A phenylalanine set on a helix, with an aromatic face open to solvent, was the most distinctive feature of the site studied here on a DUF3298 domain-containing protein from Bacteroidales. The binder was an antibody Fv, a paired heavy and light variable domain. All structures and all binding outcomes described below were computed; nothing was measured at the bench.

Target sequence: MNVPEQVKNEARPLIEQYGDSFDYLGNREGQEAYLFRFPDDATVGFPFLYLFKDGEAMEVTGPGVFDFIDLYTPGIEDADEVGVE

Starting heavy and light chains: VH: QVQLQESGPGLVKPSETLSLTCTVSGGSISSGLWSWIRQPPGKGLEWIGYILGRFLDVYNPSLKSRVTISVDTAKNQFSLNLNSVTAADTAVYYCARDGYYDASGDYEWLVGDVWGQGTPVTVSS VL: DIVMTQSPLSLPVTPGEPASMSCRSSQSLLGRLDISKLDWYLQKPGQSPQLLIYLASNRASGVSDRFSGSGSGTNFTLKISRVEAEDVGVYYCMQSRQFPYTFGPGTKVDIK

Folding the sequences together gives this model.
């Protein structure tokens, strides 16, 4: 999967600790969403969502993140996994 | 402390475009979720849509074909454009904050925790 | 769309006494965290709405502890332990479980 470099830059601390594994959630009106995939043995809190549009990225996490994850309809058949909670 | 102020014309002719602006002070527009809500005379509240910074915009399906919300980061403002208005679009229009990011990037969910004063808009020939 | 209903639509109150009002939704408001996505707002006469209670039971900053929210899923209650004259206005519930966010019709609270 080709994750935009801007998303990787925003996720750098997680990538350095856990690796650079992401789930693609789809494209919504020109905005792509990527969900960071933690290793199965990691203890994690809320999901880490990365929005990407026009060469810029934004990290979204915390309890409200699920509302944004839920906005993405399946644009890719396997992009339906959400965070560990 | 974040404060919101609506501005725009109070009278719009049918079939034209209603354009409103909300000025955000005391916080960055890039770090919040910003919404428009309206209230027709003597009636309840209707959520029009929201925008997350300059990224994700979501609209009420009943208005989606006619509405756009946009952000001007340089002016710290977000705007509402509603095309092809009719008398049914007569209402007080509110801007509001529906959430924000703290310094850690955590999203704080507080829907409508700050509201503008509201601006009345009449659609009349 | 999730339909929100409120009862009573009109609630005359006596200062110093308790008051209670209810809100119901056409579908469950439980989110992924088992937190009900239900908020309460007060619109005082001539003013913008203001947030009172978020996520069913949490008081917003600066809101008097006379206000409390309870309930889960589809049935919610707002209580005022001792009504004051400043509590007059229309109380709206609103769901944020799914977009579009929808408001109830309001409970208008007036002094008898």
């Amino acid at each position: 999967m080709n994750v935009p470099e801007q998303v990787k830059n925003e996720a750098r601390p997680l990538i350095e600790q856990y690796g650079d594994s992401f789930d693609y959630l789809g494209n919504r009106e020109g905005q792509e969403a990527y969900l960071f995939r933690f290793p199965d043995d990691a203890t994690v809190g809320f999901p880490f969502l990365y929005l990407f549009k026009d060469g810029e990225a934004m990290e979204v996490t915390g309890p409200g993140v699920f509302d944004f994850i839920d906005l993405y309809t399946p644009g890719i058949e396997d992009a339906d996994e959400v965070g560990v909670e | 402390q974040v404060q919101l102020q609506e501005s725009g014309p109070g009278l719009v002719k049918p079939s034209e475009t209603l354009s409103l602006t909300c000025t955000v002070s005391g916080g960055s527009i890039s770090s919040g979720l910003w919404s428009w809500i309206r209230q027709p005379p003597g009636k309840g509240l209707e959520w029009i849509g929201y925008i997350l910074g300059r990224f994700l915009d979501v609209y009420n399906p009943s208005l989606k074909s006619r509405v756009t919300i946009s952000v001007d980061t340089a002016k710290n403002q977000f705007s509402l454009n509603l095309n092809s208005v009719t008398a049914a679009d007569t209402a007080v229009y509110y801007c509001a904050r529906d959430g924000y990011y703290d310094a850690s990037g955590d999203y704080e969910w507080l829907v409508g925790d700050v509201w503008g004063q509201g601006t009345p808009v009449t659609v009349s020939s | 769309d999730i339909v929100m209903t409120q009862s009573p639509l009109s609630l005359p109150v006596t200062p110093g006494e308790p008051a209670s009002m209810s809100c119901r939704s056409s579908q469950s408001l439980l989110g992924r965290l088992d937190i009900s996505k239900l908020d309460w707002y007060l619109q005082k006469p001539g003013q913008s709405p203001q947030l009172l209670i978020y996520l069913a039971s949490n008081r917003a900053s600066g809101v008097s502890d006379r206000f409390s929210g309870s309930g889960s899923g589809t049935n919610f209650t707002l209580k005022i332990s001792r009504v004051e004259a400043e509590d007059v206005g229309v109380y709206y519930c609103m769901q944020s479980r799914q977009f579009p966010y929808t408001f109830g019709p309001g409970t208008k609270v007036d002094i008898k």

Residues were numbered sequentially along each chain as shown. The helical phenylalanine was target Phe68, and in the starting model heavy-chain Leu33, Leu52, Leu56 and Trp109 all lay against it. Beside the helix ran target strand residues Leu51 to Lys53 and Glu56 to Val60, joined to it by a loop containing Thr61 and Gly62. Acidic target residues Asp67 and Asp70 faced light-chain Lys37 and Arg32. Each variant was compared with the best design so far, called the reference.

The first variant carried the heavy-chain substitution Asp106Leu, in CDR-H3, and ranked level with the reference, which was kept. Asp106 had only grazed target Thr61, and Leu106 touched Thr61 and Gly62 just as lightly. Elsewhere, heavy Phe55 lost a backbone hydrogen bond to target Gln31 and its contact with Lys53, while light Leu33 came away from Phe66. Neither side chain had much hold on the target, which may be why the exchange mattered little.

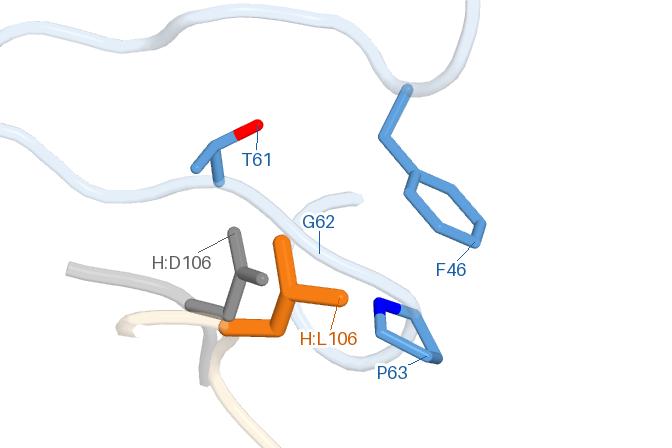
Heavy-chain Asp106Leu near target Phe46, Thr61, Gly62 and Pro63, with the old side chain in gray, the new one in orange and target residues in blue. The close-ups each come from a single predicted structure, whose polar contacts are dashed; the text goes by what most predictions agree on, which may be fewer bonds.

Heavy-chain Ser104Gly, also in CDR-H3, came next and left the ranking essentially unchanged, so the reference stood. Neither serine nor glycine had a lasting contact with the target. The one recorded difference was distant: light Leu33 again lost its packing against target Phe66.

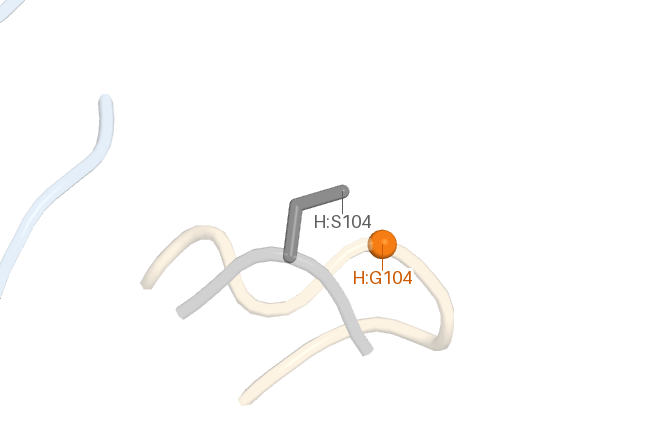
Heavy-chain Ser104Gly, with the old binder laid onto the new model and no target residue close enough to be drawn.

At the same position, heavy-chain Ser104His was also a tie, and it was not carried forward. The larger, more polar histidine found no steady partner on the target either. Position 104 seemed to lie outside the working contact surface, an inference that fits both substitutions.

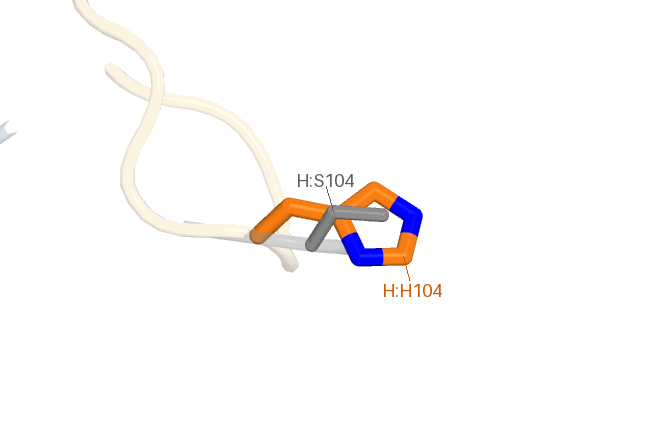
Heavy-chain Ser104His, with no target residue close enough to be drawn.

Heavy-chain Asp106Gln matched the reference without surpassing it, and the reference was retained. Gln106 rested against target Gly62, where Asp106 had only brushed Thr61, and neighboring heavy Tyr107 gained a contact with Val60. These additions brought no predicted benefit, and the contacts do not show why.

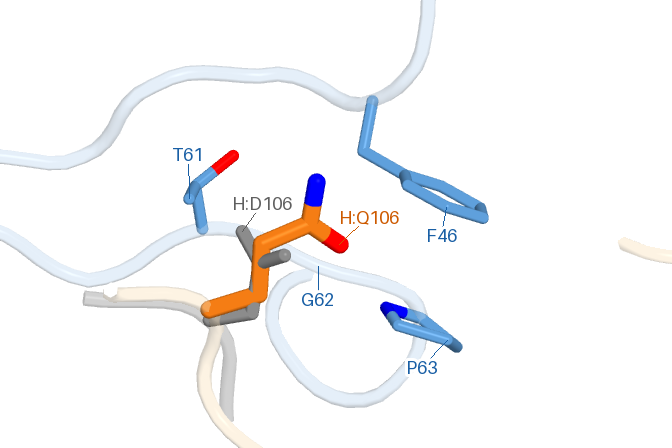
Heavy-chain Asp106Gln near target Phe46, Thr61, Gly62 and Pro63.

Heavy-chain Leu52Gly, in CDR-H2, ranked lower than the reference and was set aside. Leu52 had packed against target Met58 and Phe68; Gly52 held neither. The whole modelled binding arrangement moved as well. Heavy Tyr50 gained a hydrogen bond to target Tyr72, Asp57 a salt bridge with Lys53, and Val58 a contact with Tyr72, whereas heavy Leu56 lost Leu71. Two close approaches of like charge also disappeared, heavy Asp57 to Glu29 and heavy Lys64 to Arg28. The likeliest cause of the drop was the missing hydrophobic side chain, although the shift prevents a clean attribution.

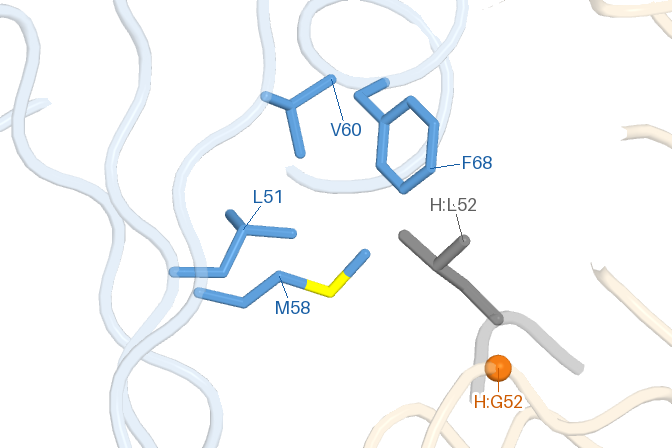
Heavy-chain Leu52Gly near target Leu51, Met58, Val60 and Phe68.

The light-chain substitution Gly31Asn, in CDR-L1, ranked higher and became the new reference. Neither Gly31 nor Asn31 made a steady contact with the target, and the only listed change was the loss of heavy Phe55 packing on target Lys53. The contacts therefore do not explain the predicted gain.

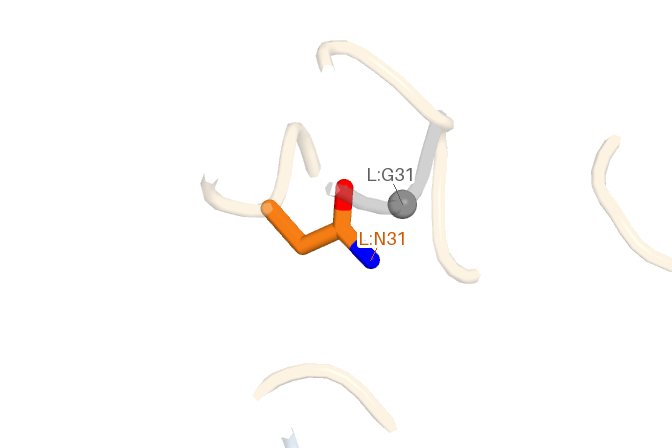
Light-chain Gly31Asn, with no target residue close enough to be drawn.

Heavy-chain Tyr107Phe, in CDR-H3, was then ranked about equal to the reference and was not adopted. Tyr107 had packed on target Phe68. Phe107 kept that contact, added Val60 and Gly64, and formed backbone-to-backbone hydrogen bonds with Thr61 and Gly64. Heavy Asp106 gained Gly62 and Pro63, and heavy Glu108 gained Pro63. Against this, heavy Asp57 lost its backbone hydrogen bond to Arg28, and light Phe99 lost Leu71. Those losses may have offset the gains.

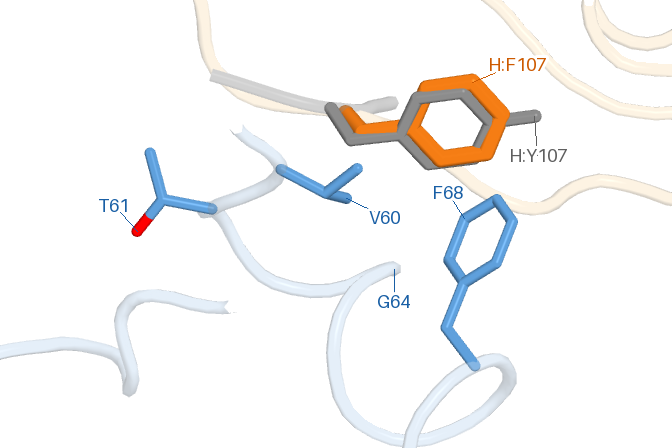
Heavy-chain Tyr107Phe near target Val60, Thr61, Gly64 and Phe68.

Heavy-chain Asp57Ser, in CDR-H2, produced no real change in rank, and the reference held. Asp57 had made a backbone hydrogen bond to target Arg28 and a further hydrogen bond to Gln31; Ser57 kept only a link to Gln31, now through its backbone. That surviving link may be part of why the loss of a negative charge was tolerated.

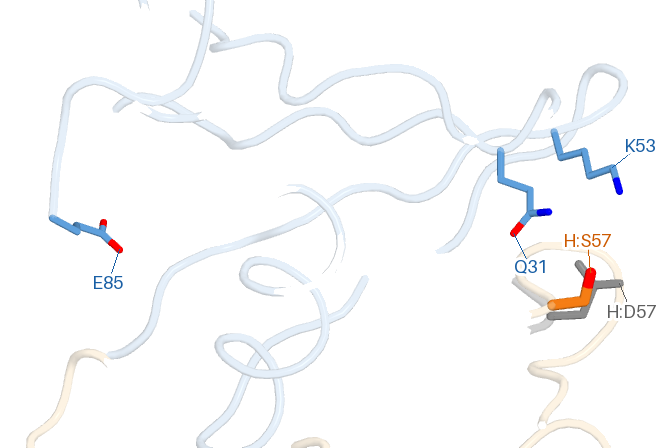
Heavy-chain Asp57Ser near target Gln31, Lys53 and Glu85.

Heavy-chain Ser31Asn, in CDR-H1, ranked alongside the reference, which stayed in place. Serine and asparagine alike lacked a steady target contact, and nothing else in the interface was recorded as changing. A neutral result was unsurprising where one small polar residue replaced another away from the target.

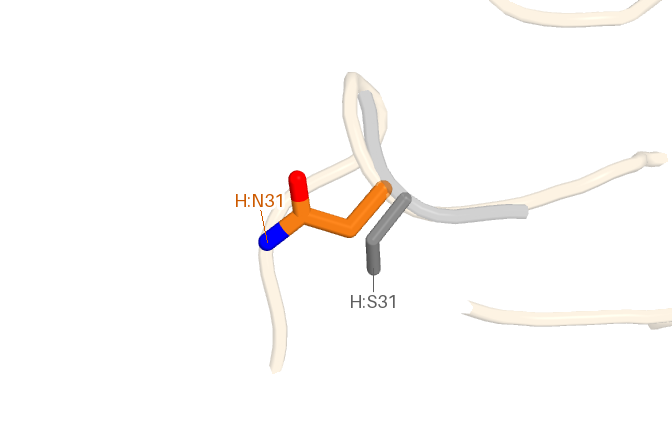
Heavy-chain Ser31Asn, with no target residue close enough to be drawn.

Heavy-chain Asp57His gave another even result and went no further. His57 retained the backbone hydrogen bond to target Arg28 and the hydrogen bond to Gln31, then added a backbone hydrogen bond to Gln31 and packing against it. Light Arg32 also came to rest on Glu77. Aspartate, serine and histidine were all accepted here, which suggests that the position did not depend on one particular charge.

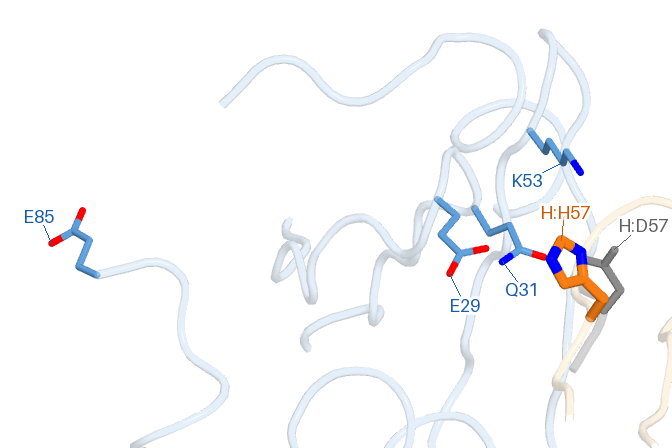
Heavy-chain Asp57His near target Glu29, Gln31, Lys53 and Glu85.

Heavy-chain Phe55Asp, in CDR-H2, ranked far lower than the reference and was rejected. Phe55 had packed across target Leu51, Glu56, Ala57 and Met58; Asp55 touched only Lys53. Heavy Tyr101 also lost Met58, while heavy Asp106 gained Gly62 and heavy Tyr107 gained a backbone-to-backbone hydrogen bond with Gly64. A small charged side chain was probably a poor substitute for a hydrophobic one beside Leu51, Ala57 and Met58.

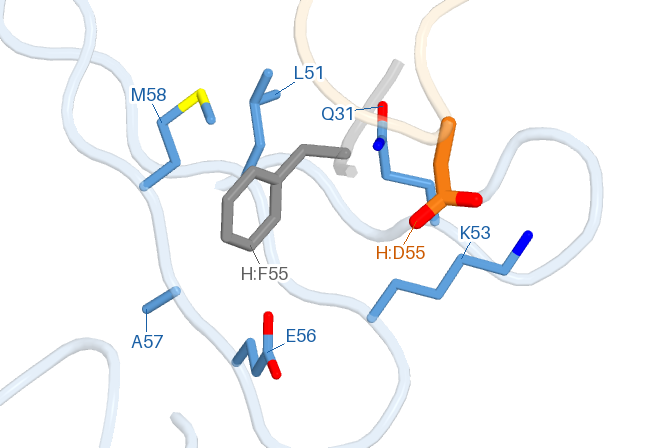
Heavy-chain Phe55Asp near target Gln31, Leu51, Lys53, Glu56, Ala57 and Met58.

Heavy-chain Phe55Ile ranked higher and replaced the reference. Ile55 kept all four contacts of Phe55 and added target Phe52 and Lys53. Light Leu33 gained Pro63, although heavy Trp109 lost Asp67 and light Phe99 lost Leu71. The compact, greasy isoleucine appeared to suit this strand surface better than the larger aromatic ring.

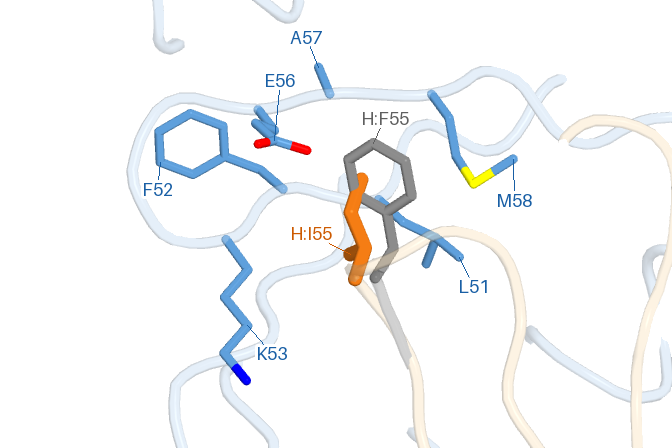
Heavy-chain Phe55Ile near target Leu51, Phe52, Lys53, Glu56, Ala57 and Met58.

From that reference, heavy-chain Ile55Trp fell far lower in rank and was discarded. Trp55 still met target Leu51, Lys53 and Met58 but gave up Phe52, Glu56 and Ala57; heavy Trp109 regained Asp67. Tryptophan is hydrophobic too, so its size was the more likely problem.

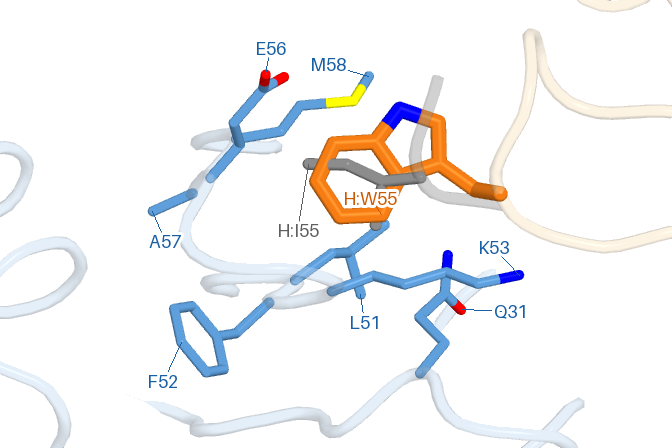
Heavy-chain Ile55Trp near target Gln31, Leu51, Phe52, Lys53, Glu56, Ala57 and Met58.

Heavy-chain Tyr107Leu drew level with the reference and did not displace it. Tyr107 now packed on target Gly64 and Phe68. Leu107 held Phe68, reached Val60 and made backbone-to-backbone hydrogen bonds with Thr61 and Gly64. Heavy Glu108 gained Pro63 and heavy Trp109 gained Asp67, while heavy Ile55 lost Lys53 and light Leu33 lost Pro63. Here too, gains and losses may have balanced.

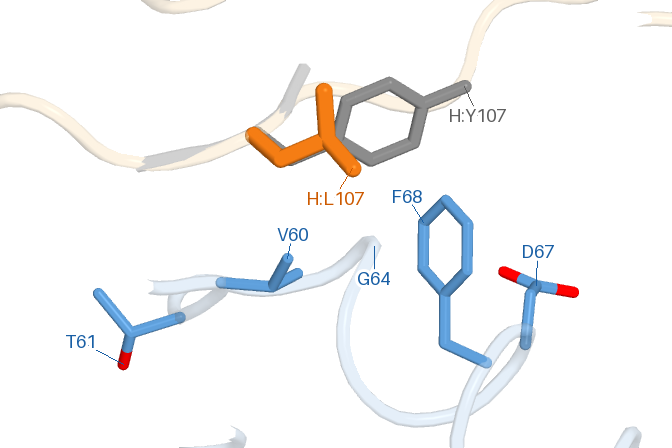
Heavy-chain Tyr107Leu near target Val60, Thr61, Gly64, Asp67 and Phe68.

Heavy-chain Tyr107Phe, tested again now that Ile55 was present, ranked higher and became the reference. Phe107 made the same direct contacts as Leu107: packing on target Val60 and Phe68, and backbone-to-backbone hydrogen bonds with Thr61 and Gly64. Heavy Glu108 and Trp109 again gained Pro63 and Asp67. Losses were heavy Ile55 from Lys53, Leu56 from Leu51 and Trp109 from Gly64. An aromatic, nonpolar ring may have suited Phe68 best, but the contacts alone do not separate phenylalanine from leucine.

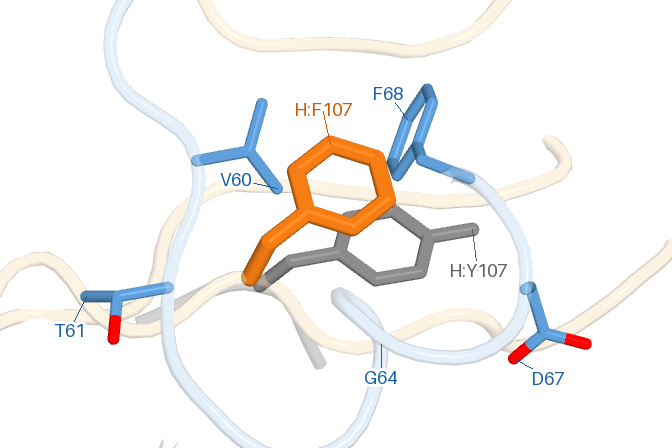
Heavy-chain Tyr107Phe near target Val60, Thr61, Gly64, Asp67 and Phe68.

Heavy-chain Phe107His ranked lower, and the reference was kept. His107 packed only on target Thr61, losing Val60, Phe68 and both backbone hydrogen bonds. Heavy Asp106, Glu108 and Trp109 lost Gly62, Pro63 and Asp67 respectively. Heavy Leu56 regained Leu51, heavy Trp109 regained Gly64 and light Leu33 regained Pro63, evidently without making up the difference. Histidine's greater polarity probably suited this hydrophobic contact poorly.

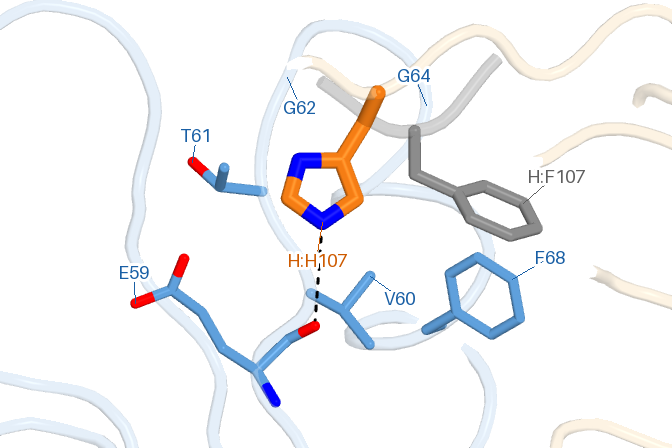
Heavy-chain Phe107His near target Glu59, Val60, Thr61, Gly62, Gly64 and Phe68.

The best design overall therefore carried light Asn31, heavy Ile55 and heavy Phe107, and it was predicted to rank far higher than the starting antibody.

Final heavy and light chains: VH: QVQLQESGPGLVKPSETLSLTCTVSGGSISSGLWSWIRQPPGKGLEWIGYILGRILDVYNPSLKSRVTISVDTAKNQFSLNLNSVTAADTAVYYCARDGYYDASGDFEWLVGDVWGQGTPVTVSS VL: DIVMTQSPLSLPVTPGEPASMSCRSSQSLLNRLDISKLDWYLQKPGQSPQLLIYLASNRASGVSDRFSGSGSGTNFTLKISRVEAEDVGVYYCMQSRQFPYTFGPGTKVDIK

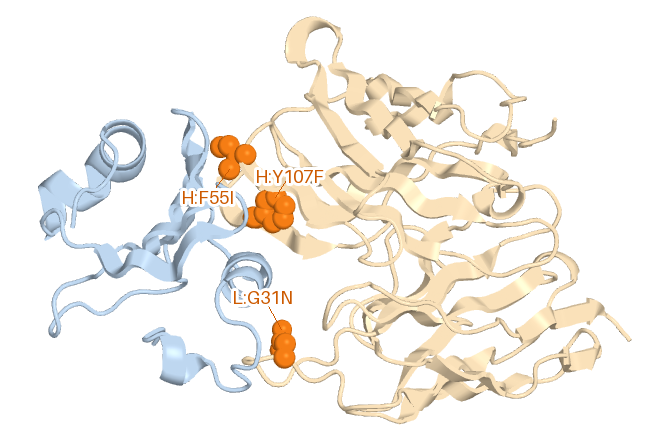
The whole final complex, with the target in pale blue, the binder in pale orange and the side chains that differ from the start as orange spheres.

Taken together, the predictions favored a binder that met this target with hydrophobic side chains of the right size. Heavy position 55 carried the strand contact around Leu51, Ala57 and Met58: isoleucine was preferred, phenylalanine was workable, and aspartate and tryptophan were to be avoided. Heavy position 52 favored leucine against Met58 and Phe68 over glycine, with the caveat that the modelled arrangement moved when leucine was removed. At heavy position 107, phenylalanine was favored beside Val60 and Phe68 once Ile55 was in place; tyrosine and leucine ranked below it, and histidine was also a step down.

Around this core, the final model paired heavy Arg54 with target Glu56, heavy Lys64 with Glu29, light Lys37 with Asp67, and light Arg32 and Arg97 with Asp70. Basic side chains match these acidic residues in charge, but none of the pairs was tested by substitution. Heavy positions 31, 57, 104 and 106 tolerated every change tried, so they offered little predicted leverage. Light Asn31 was favored over glycine for reasons the contacts left open.